# Fitting a minibinder to the loops of flavodoxin

This site on flavodoxin from Peptoniphilaceae poses a mixed chemical problem. It is built mostly from loops, in which acidic side chains and polar backbone groups lie beside tryptophan and methionine. A binder has to cover the nonpolar surfaces while compensating any polar group that it cuts off from water.

Target sequence: MKKVNIIYWTGTGNTEIMANAMGKGAEGAGAEVKIIEVGQATEDDVKSVNNIAFGCPAMGAEELEETEMRPFMDKVNSLLAGKNVVIFGSYEWADGEWMRSWQDEIMATGCKLIADGFIAYDSPDEDAIDECESLGKDLANA

Starting minibinder, 63 residues: REWYSIYEGEFIVDGEEYVAELLSDGNGYMKLKMEGFPKEVKKAFYRYMKEYAKKYNMKLVQN

Predicted structure:
């Protein structure tokens, strides 16, 4: 059975909406899906799957969330080589810098990045939700 | 996570007046409620507010 884990941080709930839409897409493609807030995630949640997504909104300085998401990524990046990966997040005034930097970081691990990191403005609209579902489906089939 | 208003302030950007709320989650995170503001005005408020967030050891969330 295909497995997809989606690990995310959310402040206002918008990245959570994206994570849930992505999970729905992966589940629709036949994957067993776990959606996990990063504060509850472990290294084993990364080690145990070949298909994984990470979500984090832009913070004020266009960086990953510093308390939970940044330390988690630092811990698990060495486990990503060869895995199929998606990254995503929401923003309100960013120009995408956090996502571009995160993409560069993730690519350096030797993972297979499924698509450029996906960003959604503010509250994800229908098109953003559809794209998250599509990415989830792609990740499940990768 | 629930967001609570802790301050409401008026800001003038390029001669236009904006009213924004500062919200906290009670756990060291804050955001500015700027519904309907142009994105460049939101960026200006971030530049103004980032030193405030640092001064009070709070983390600013965009979204």

All structures and outcomes here come from computation, with nothing measured at the bench. Each mutant is made from the current lead, the best design so far, and is compared with it.

## 1. Gln62→Val

Mutant Gln62→Val behaves as a compromised binder in the prediction. Gln62 sits in the binder's C-terminal loop, where its main chain pairs with that of target Ala58. It also nestles against target Met59, Glu92, Trp93 and Ala94 and hydrogen bonds to their backbone.

Valine is short, branched and has no amide, so it probably cannot reach or satisfy these groups. The mutant has no reliable modelled placement on the target, and Gln62 stays.

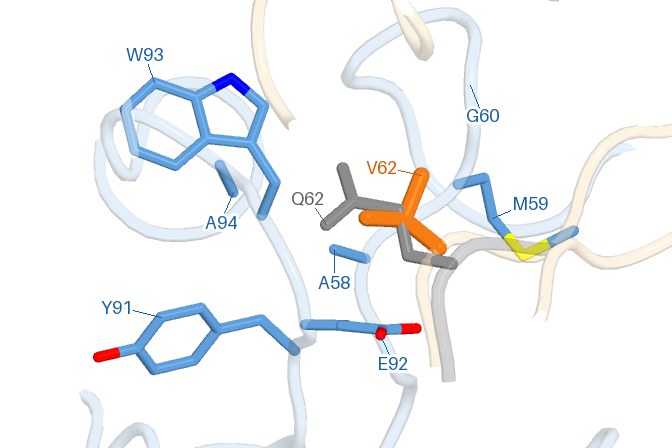
Gln62→Val near target Ala58, Met59, Glu92 and Trp93, with the old side chain in gray, the new one in orange and target residues in blue. Throughout, dashed lines are the polar contacts of just the one model drawn; the text goes by what most predictions agree on, which may be fewer bonds.

## 2. Tyr29→Arg/Lys31→Leu/Lys39→Phe

If Tyr29→Arg/Lys31→Leu/Lys39→Phe is made, binding is predicted to be far poorer. In the current lead, loop residue Tyr29 lies against target Trp9 and Met59 and hydrogen bonds to target Glu65. Lys31, on the binder's third strand, meets target Thr12, while Lys39, on its helix, rests on target Trp93 and Tyr121.

Arginine gives up a flat aromatic ring, and phenylalanine removes a positive charge facing an acidic site. Either could hurt, but the mutant's pose is too uncertain to show the cause. The lead is unchanged.

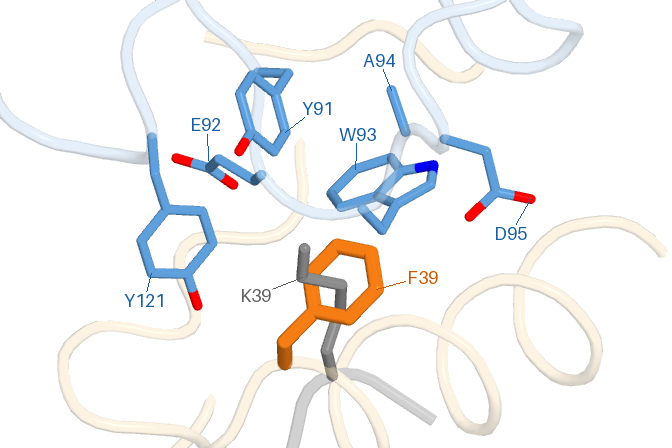
Lys39→Phe with target Trp93, Ala94, Asp95 and Tyr121.

## 3. Arg1→Lys/Lys42→Leu/Tyr46→Arg

Where Arg1→Lys/Lys42→Leu/Tyr46→Arg is made, predicted affinity is roughly preserved. The binder's N-terminal Arg1 leans on target Gly11, whereas lysine only grazes that loop. On the helix, Leu42 forfeits lysine's salt bridge to target Glu92 and hydrogen bond to target Tyr121. Arg46 loses tyrosine's bonds to the backbone of target Gly60 and Ala61 and lies along target Trp93, Ala94 and Asp95.

Elsewhere, binder Lys50 reaches target Ala61 and forms a salt bridge with target Glu97, binder Ala53 meets target Gly60, and binder Lys39 leaves target Trp93. Gains plausibly offset losses, and the mutant is not adopted.

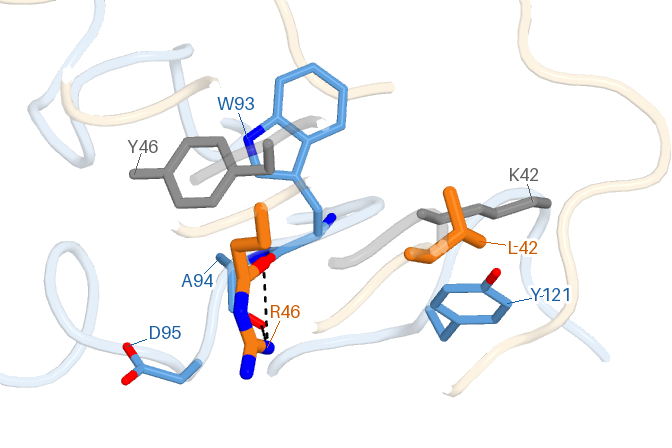
Tyr46→Arg and Lys42→Leu near target Trp93, Ala94, Asp95 and Tyr121, with the old binder laid onto the new pose.

## 4. Trp3→Leu/Pro38→Ser/Ala44→Ile

Mutant Trp3→Leu/Pro38→Ser/Ala44→Ile is modelled as a weaker binder. Trp3, in the binder's N-terminal loop, covers target Gly11 and Thr12 and hydrogen bonds to that glycine's backbone. Binder Pro38, in a loop, and Ala44, in the helix, make no lasting contact with the target.

Leucine offers neither the broad indole ring nor its NH donor, which may explain the decline, although losing proline could also loosen the approach to the helix. No dependable complex emerges, and the mutant is dropped.

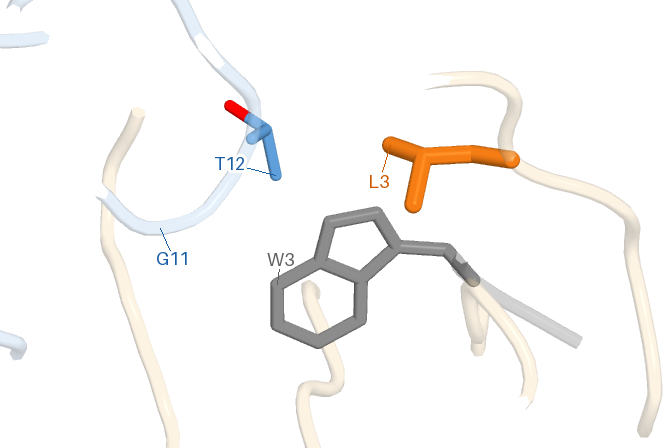
Trp3→Leu beside target Gly11 and Thr12.

## 5. Tyr29→Met/Lys43→Tyr/Tyr46→Leu

With Tyr29→Met/Lys43→Tyr/Tyr46→Leu, binding is expected to be poorer. Helix residue Lys43 of the binder touches target Trp93 and forms a salt bridge with target Asp95, a pairing that neutral tyrosine cannot reproduce. Methionine and leucine keep nonpolar bulk at binder positions 29 and 46, but lack the tyrosines' hydrogen-bonding hydroxyls.

Each replacement thus removes a polar interaction, and any of them might contribute. The new contacts cannot be read with confidence, and the current lead stands.

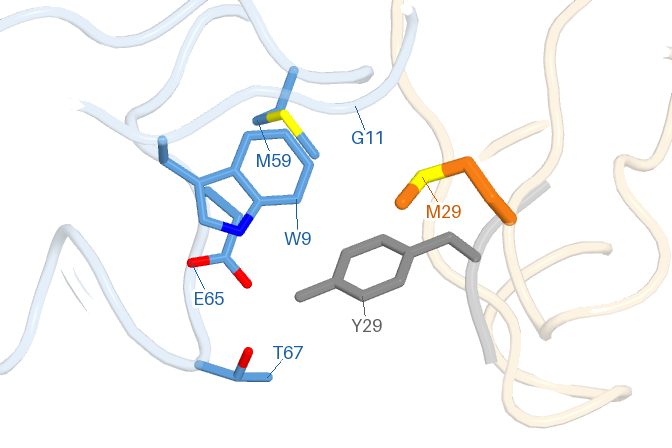
Tyr29→Met among target Trp9, Met59, Glu65 and Thr67.

## 6. Arg1→Asn/Lys39→Val/Gln62→Phe

Where Arg1→Asn/Lys39→Val/Gln62→Phe is made, computed affinity falls steeply. Shorter side chains replace those that reach target Gly11 from binder position 1 and target Trp93 and Tyr121 from position 39. Phenylalanine puts a bulky ring where binder Gln62 bonds to the target's backbone.

The result agrees with the earlier loss from Gln62→Val, though three replacements and an unsettled pose prevent blaming that position alone. None is kept.

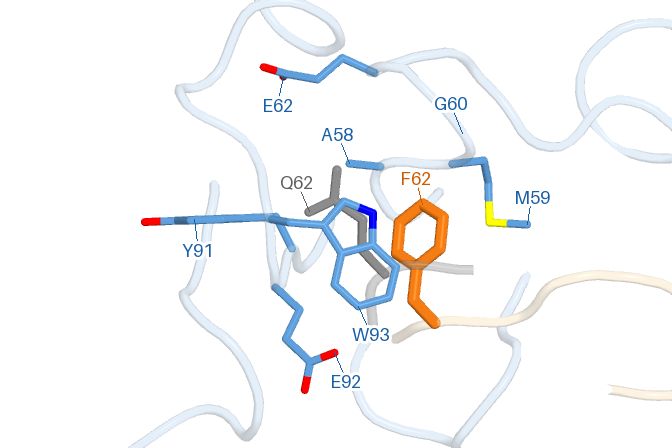
Gln62→Phe with target Ala58, Met59, Gly60, Glu92 and Trp93.

## 7. Arg1→His/Tyr29→Glu/Lys42→Ala

Mutant Arg1→His/Tyr29→Glu/Lys42→Ala is predicted to be a severely compromised binder. Alanine deletes the salt bridge to target Glu92. Glutamate places an acid where binder Tyr29 bonds to target Glu65, and the histidine replacing arginine near target Gly11 is mostly neutral.

All three make the binder more negative against an acidic surface, so electrostatics is a reasonable suspect, though there is no trustworthy pose to confirm it. The current lead remains.

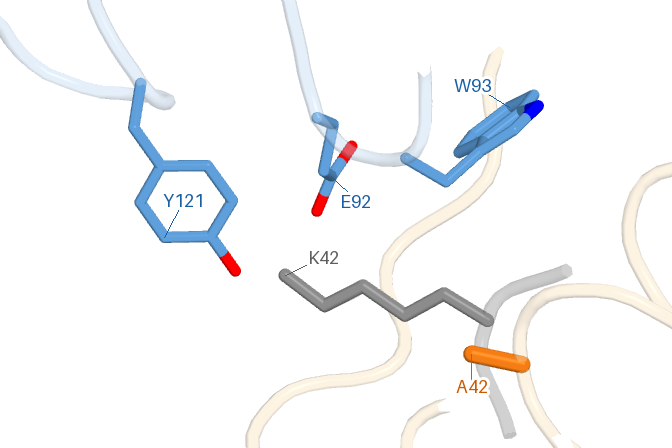
Lys42→Ala near target Glu92, Trp93 and Tyr121, with the mutant laid onto the earlier design's pose.

## 8. Asn27→Lys

If Asn27→Lys is made, predicted binding is comparable. Neither side chain at this binder loop position engages the target consistently. Extra positive charge appears to offer little without a partner, even when the target is acidic, and Asn27 is retained.

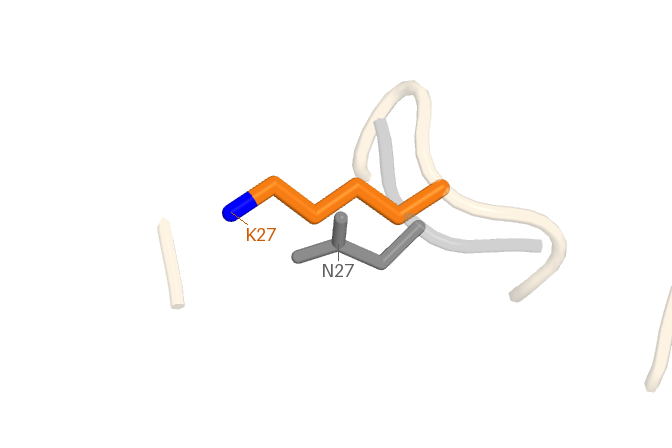
Asn27→Lys, with no target residue close enough to be drawn.

## 9. Arg1→Phe

With Arg1→Phe, the binder's modelled affinity slips. Arginine rests against target Gly11, while the phenylalanine mutant finds no well-defined position on the target.

Lysine is tolerated here in mutant 3, whereas asparagine and histidine appear in mutants that fare much worse. A flexible, positive side chain may therefore suit this terminus, although only phenylalanine is tested alone. Arg1 stays.

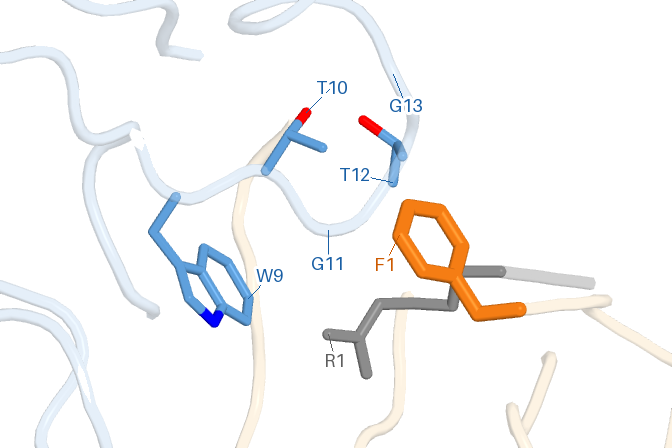
Arg1→Phe beside the target stretch from Trp9 to Gly13.

## 10. Tyr29→Phe/Lys39→Tyr/Leu60→Phe

Mutant Tyr29→Phe/Lys39→Tyr/Leu60→Phe comes out of the calculation as a poorer binder. Binder Phe29 keeps the ring but lacks a hydroxyl for target Glu65, and Tyr39 trades charge for aromatic bulk near target Trp93 and Tyr121. Binder loop residue Leu60 bonds to target Gly60 through the main chain, which phenylalanine could in principle still do.

With the bound geometry unresolved, these effects cannot be separated. The mutant is set aside.

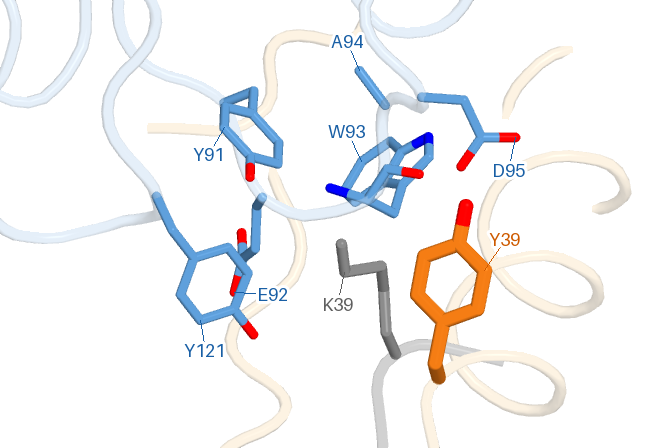
Lys39→Tyr near target Trp93, Asp95 and Tyr121, with the mutant laid onto the earlier design's pose.

## 11. Lys39→Arg/Val61→Ile/Asn63→Ile

If Lys39→Arg/Val61→Ile/Asn63→Ile is made, binding is expected to weaken. In the binder's tail, Val61 fits against target Trp9 and Met59. Terminal Asn63 hydrogen bonds to target Thr12 and Asn14 and to the backbone of target Asp122.

Isoleucine cannot replace asparagine's amide, and its extra carbon might crowd position 61. Arginine conserves the charge at position 39. No credible pose distinguishes their roles, and the current lead holds.

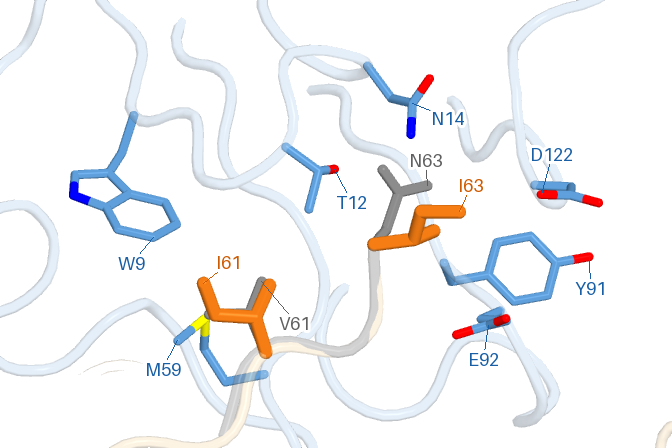
Asn63→Ile and Val61→Ile with target Trp9, Thr12, Asn14, Met59 and Asp122.

## 12. Lys31→Val/Lys39→Arg

Where Lys31→Val/Lys39→Arg is made, predicted affinity climbs. Valine, whose branching suits a strand, maintains the contact with target Thr12. Binder Arg39 stays against target Tyr121 and exchanges lysine's contact with target Trp93 for a hydrogen bond to the backbone of target Ala94. Binder Asn63 also gains a bond to target Glu92.

Arginine's longer reach and additional donors may help, but neither replacement is isolated. Its presence here suggests that the tail changes are the liability in mutant 11. Both replacements enter the current lead.

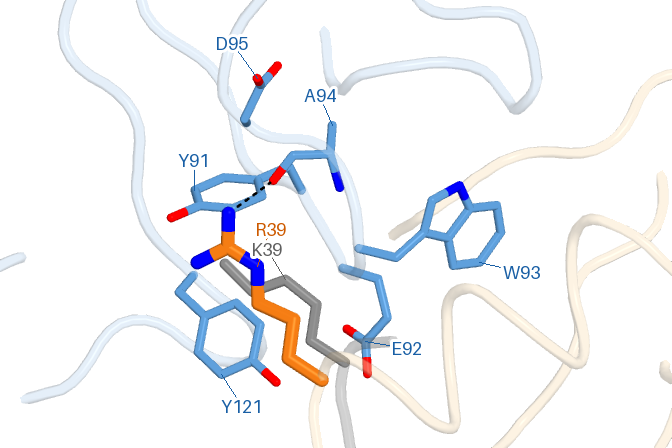
Lys39→Arg beside target Trp93, Ala94 and Tyr121.

## 13. Val61→Ile/Asn63→Gln

Mutant Val61→Ile/Asn63→Gln behaves as a weaker binder in the model. Binder Asn63 now bonds to target Thr12, Asn14, Ser90, Glu92 and Asp122, while binder Val61 still sits on target Trp9 and Met59.

Each replacement preserves the chemistry and adds just one carbon, yet the complex is no longer clearly defined. The tail seems sensitive to size. Because Ile61 also appears in mutant 11, it could account for both declines. Neither replacement is carried forward.

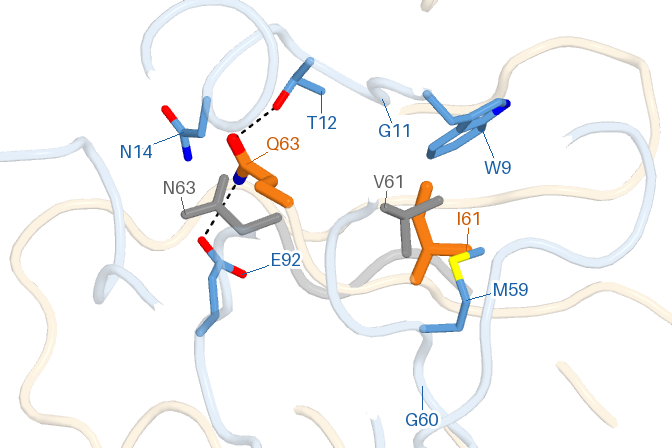
Asn63→Gln and Val61→Ile near target Trp9, Thr12, Asn14, Met59 and Glu92.

## 14. Lys59→Phe

If Lys59→Phe is made, binding is predicted to be better. Lysine at this binder loop position only brushes target Met59, Glu66 and Thr67. Phenylalanine settles against the latter two.

This single replacement earns the credit and joins the current lead. A rigid ring probably covers the carbon-rich parts of these side chains better than a mobile lysine does, so a nearby acid need not call for a positive partner.

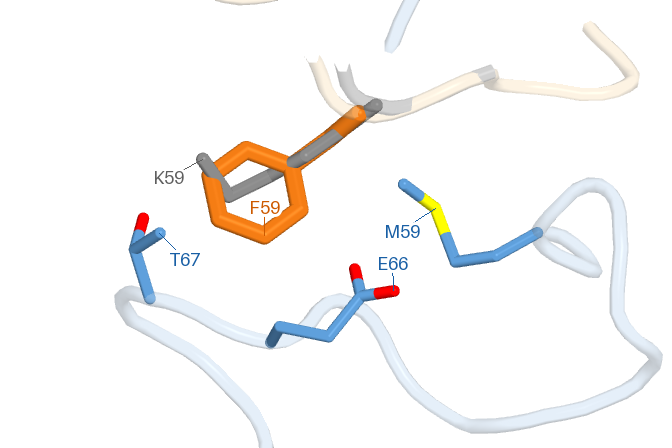
Binder Lys59→Phe with target Met59, Glu66 and Thr67.

## 15. Glu16→Lys/Ala44→Leu/Lys50→Ile

With Glu16→Lys/Ala44→Leu/Lys50→Ile, computed affinity rises. On the binder's helix, Lys50 has no persistent partner, but Ile50 tucks against target Gly60, Ala61 and Trp93. Binder positions 16, on the second strand, and 44 remain without stable target contacts.

The surroundings adjust. Binder Tyr46 shifts its hydrogen bonding from target Gly60 to Glu92, and binder Gln62 picks up that glycine's backbone. Binder Met34 leaves target Trp93, and binder Lys42 loses its bond to target Tyr121. Isoleucine's nonpolar packing is the most visible explanation, though its companions may contribute. All three are kept.

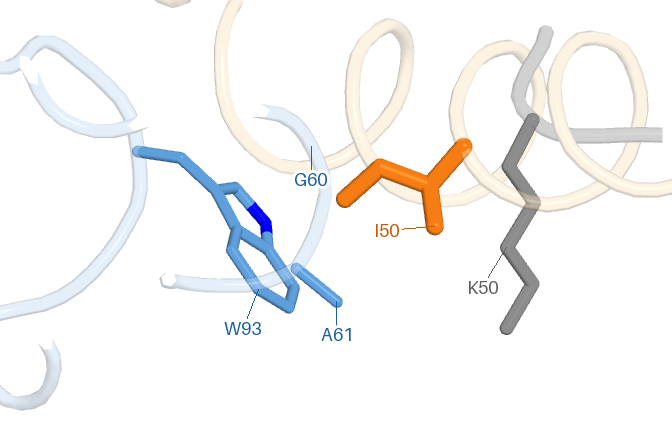
Lys50→Ile beside target Gly60, Ala61 and Trp93.

## 16. Phe11→Met/Leu22→Ile/Arg47→Glu

Mutant Phe11→Met/Leu22→Ile/Arg47→Glu is predicted to be an improved binder. Binder positions 11 and 22, on the first and second strands, have no regular target contact before or after. On the helix, Arg47 only skims target Trp93, whereas Glu47 lies against it.

The contacts do not fully explain this gain, especially since the binder becomes more negative. The strand replacements may subtly adjust its fold. All three are carried forward.

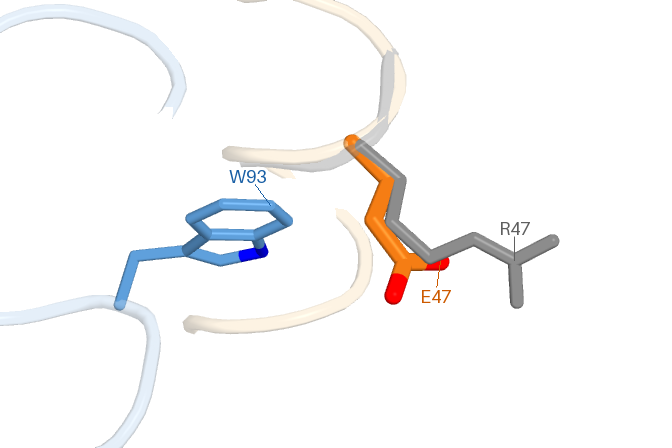
Arg47→Glu next to target Trp93.

## What this target wants from a binder

Mutant 16 is the best design overall, with a confidently modelled interface and far better predicted binding than the start. It combines the replacements from mutants 12, 14, 15 and 16.

Final sequence: REWYSIYEGEMIVDGKEYVAEILSDGNGYMVLKMEGFPREVKKLFYEYMIEYAKKYNMFLVQN

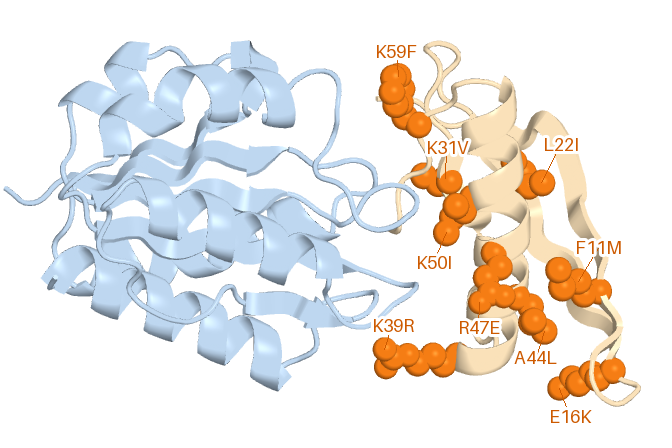
The whole final complex, with the target in pale blue, the binder in pale orange and side chains that differ from the start as orange spheres.

The predictions favor a closely fitted binder tail. Leu60 pairs its backbone with target Gly60, compact Val61 meets target Trp9 and Met59, and Gln62 and Asn63 offer amides to the target's polar groups. Beside them, an aromatic ring at position 59 covers target Glu66 and Thr67.

Along the binder's helix, the favored design surrounds target Trp93 with Lys43, Tyr46, Glu47 and nonpolar Ile50. Its Arg39 reaches the backbone of target Ala94, and its Lys42 pairs with target Glu92 and Asp122, although positions 42 and 46 can change when other contacts compensate. Elsewhere, binder Trp3 and Tyr29 combine ring packing with hydrogen bonds, and small Val31 suffices against target Thr12.

The clearest things to avoid, each tested alone, are valine at binder position 62 and phenylalanine at position 1. With less certainty, the predictions also disfavor enlarging positions 61 and 63, replacing Trp3 or Tyr29, putting an uncharged residue at position 39, or pointing an acid toward target Glu65.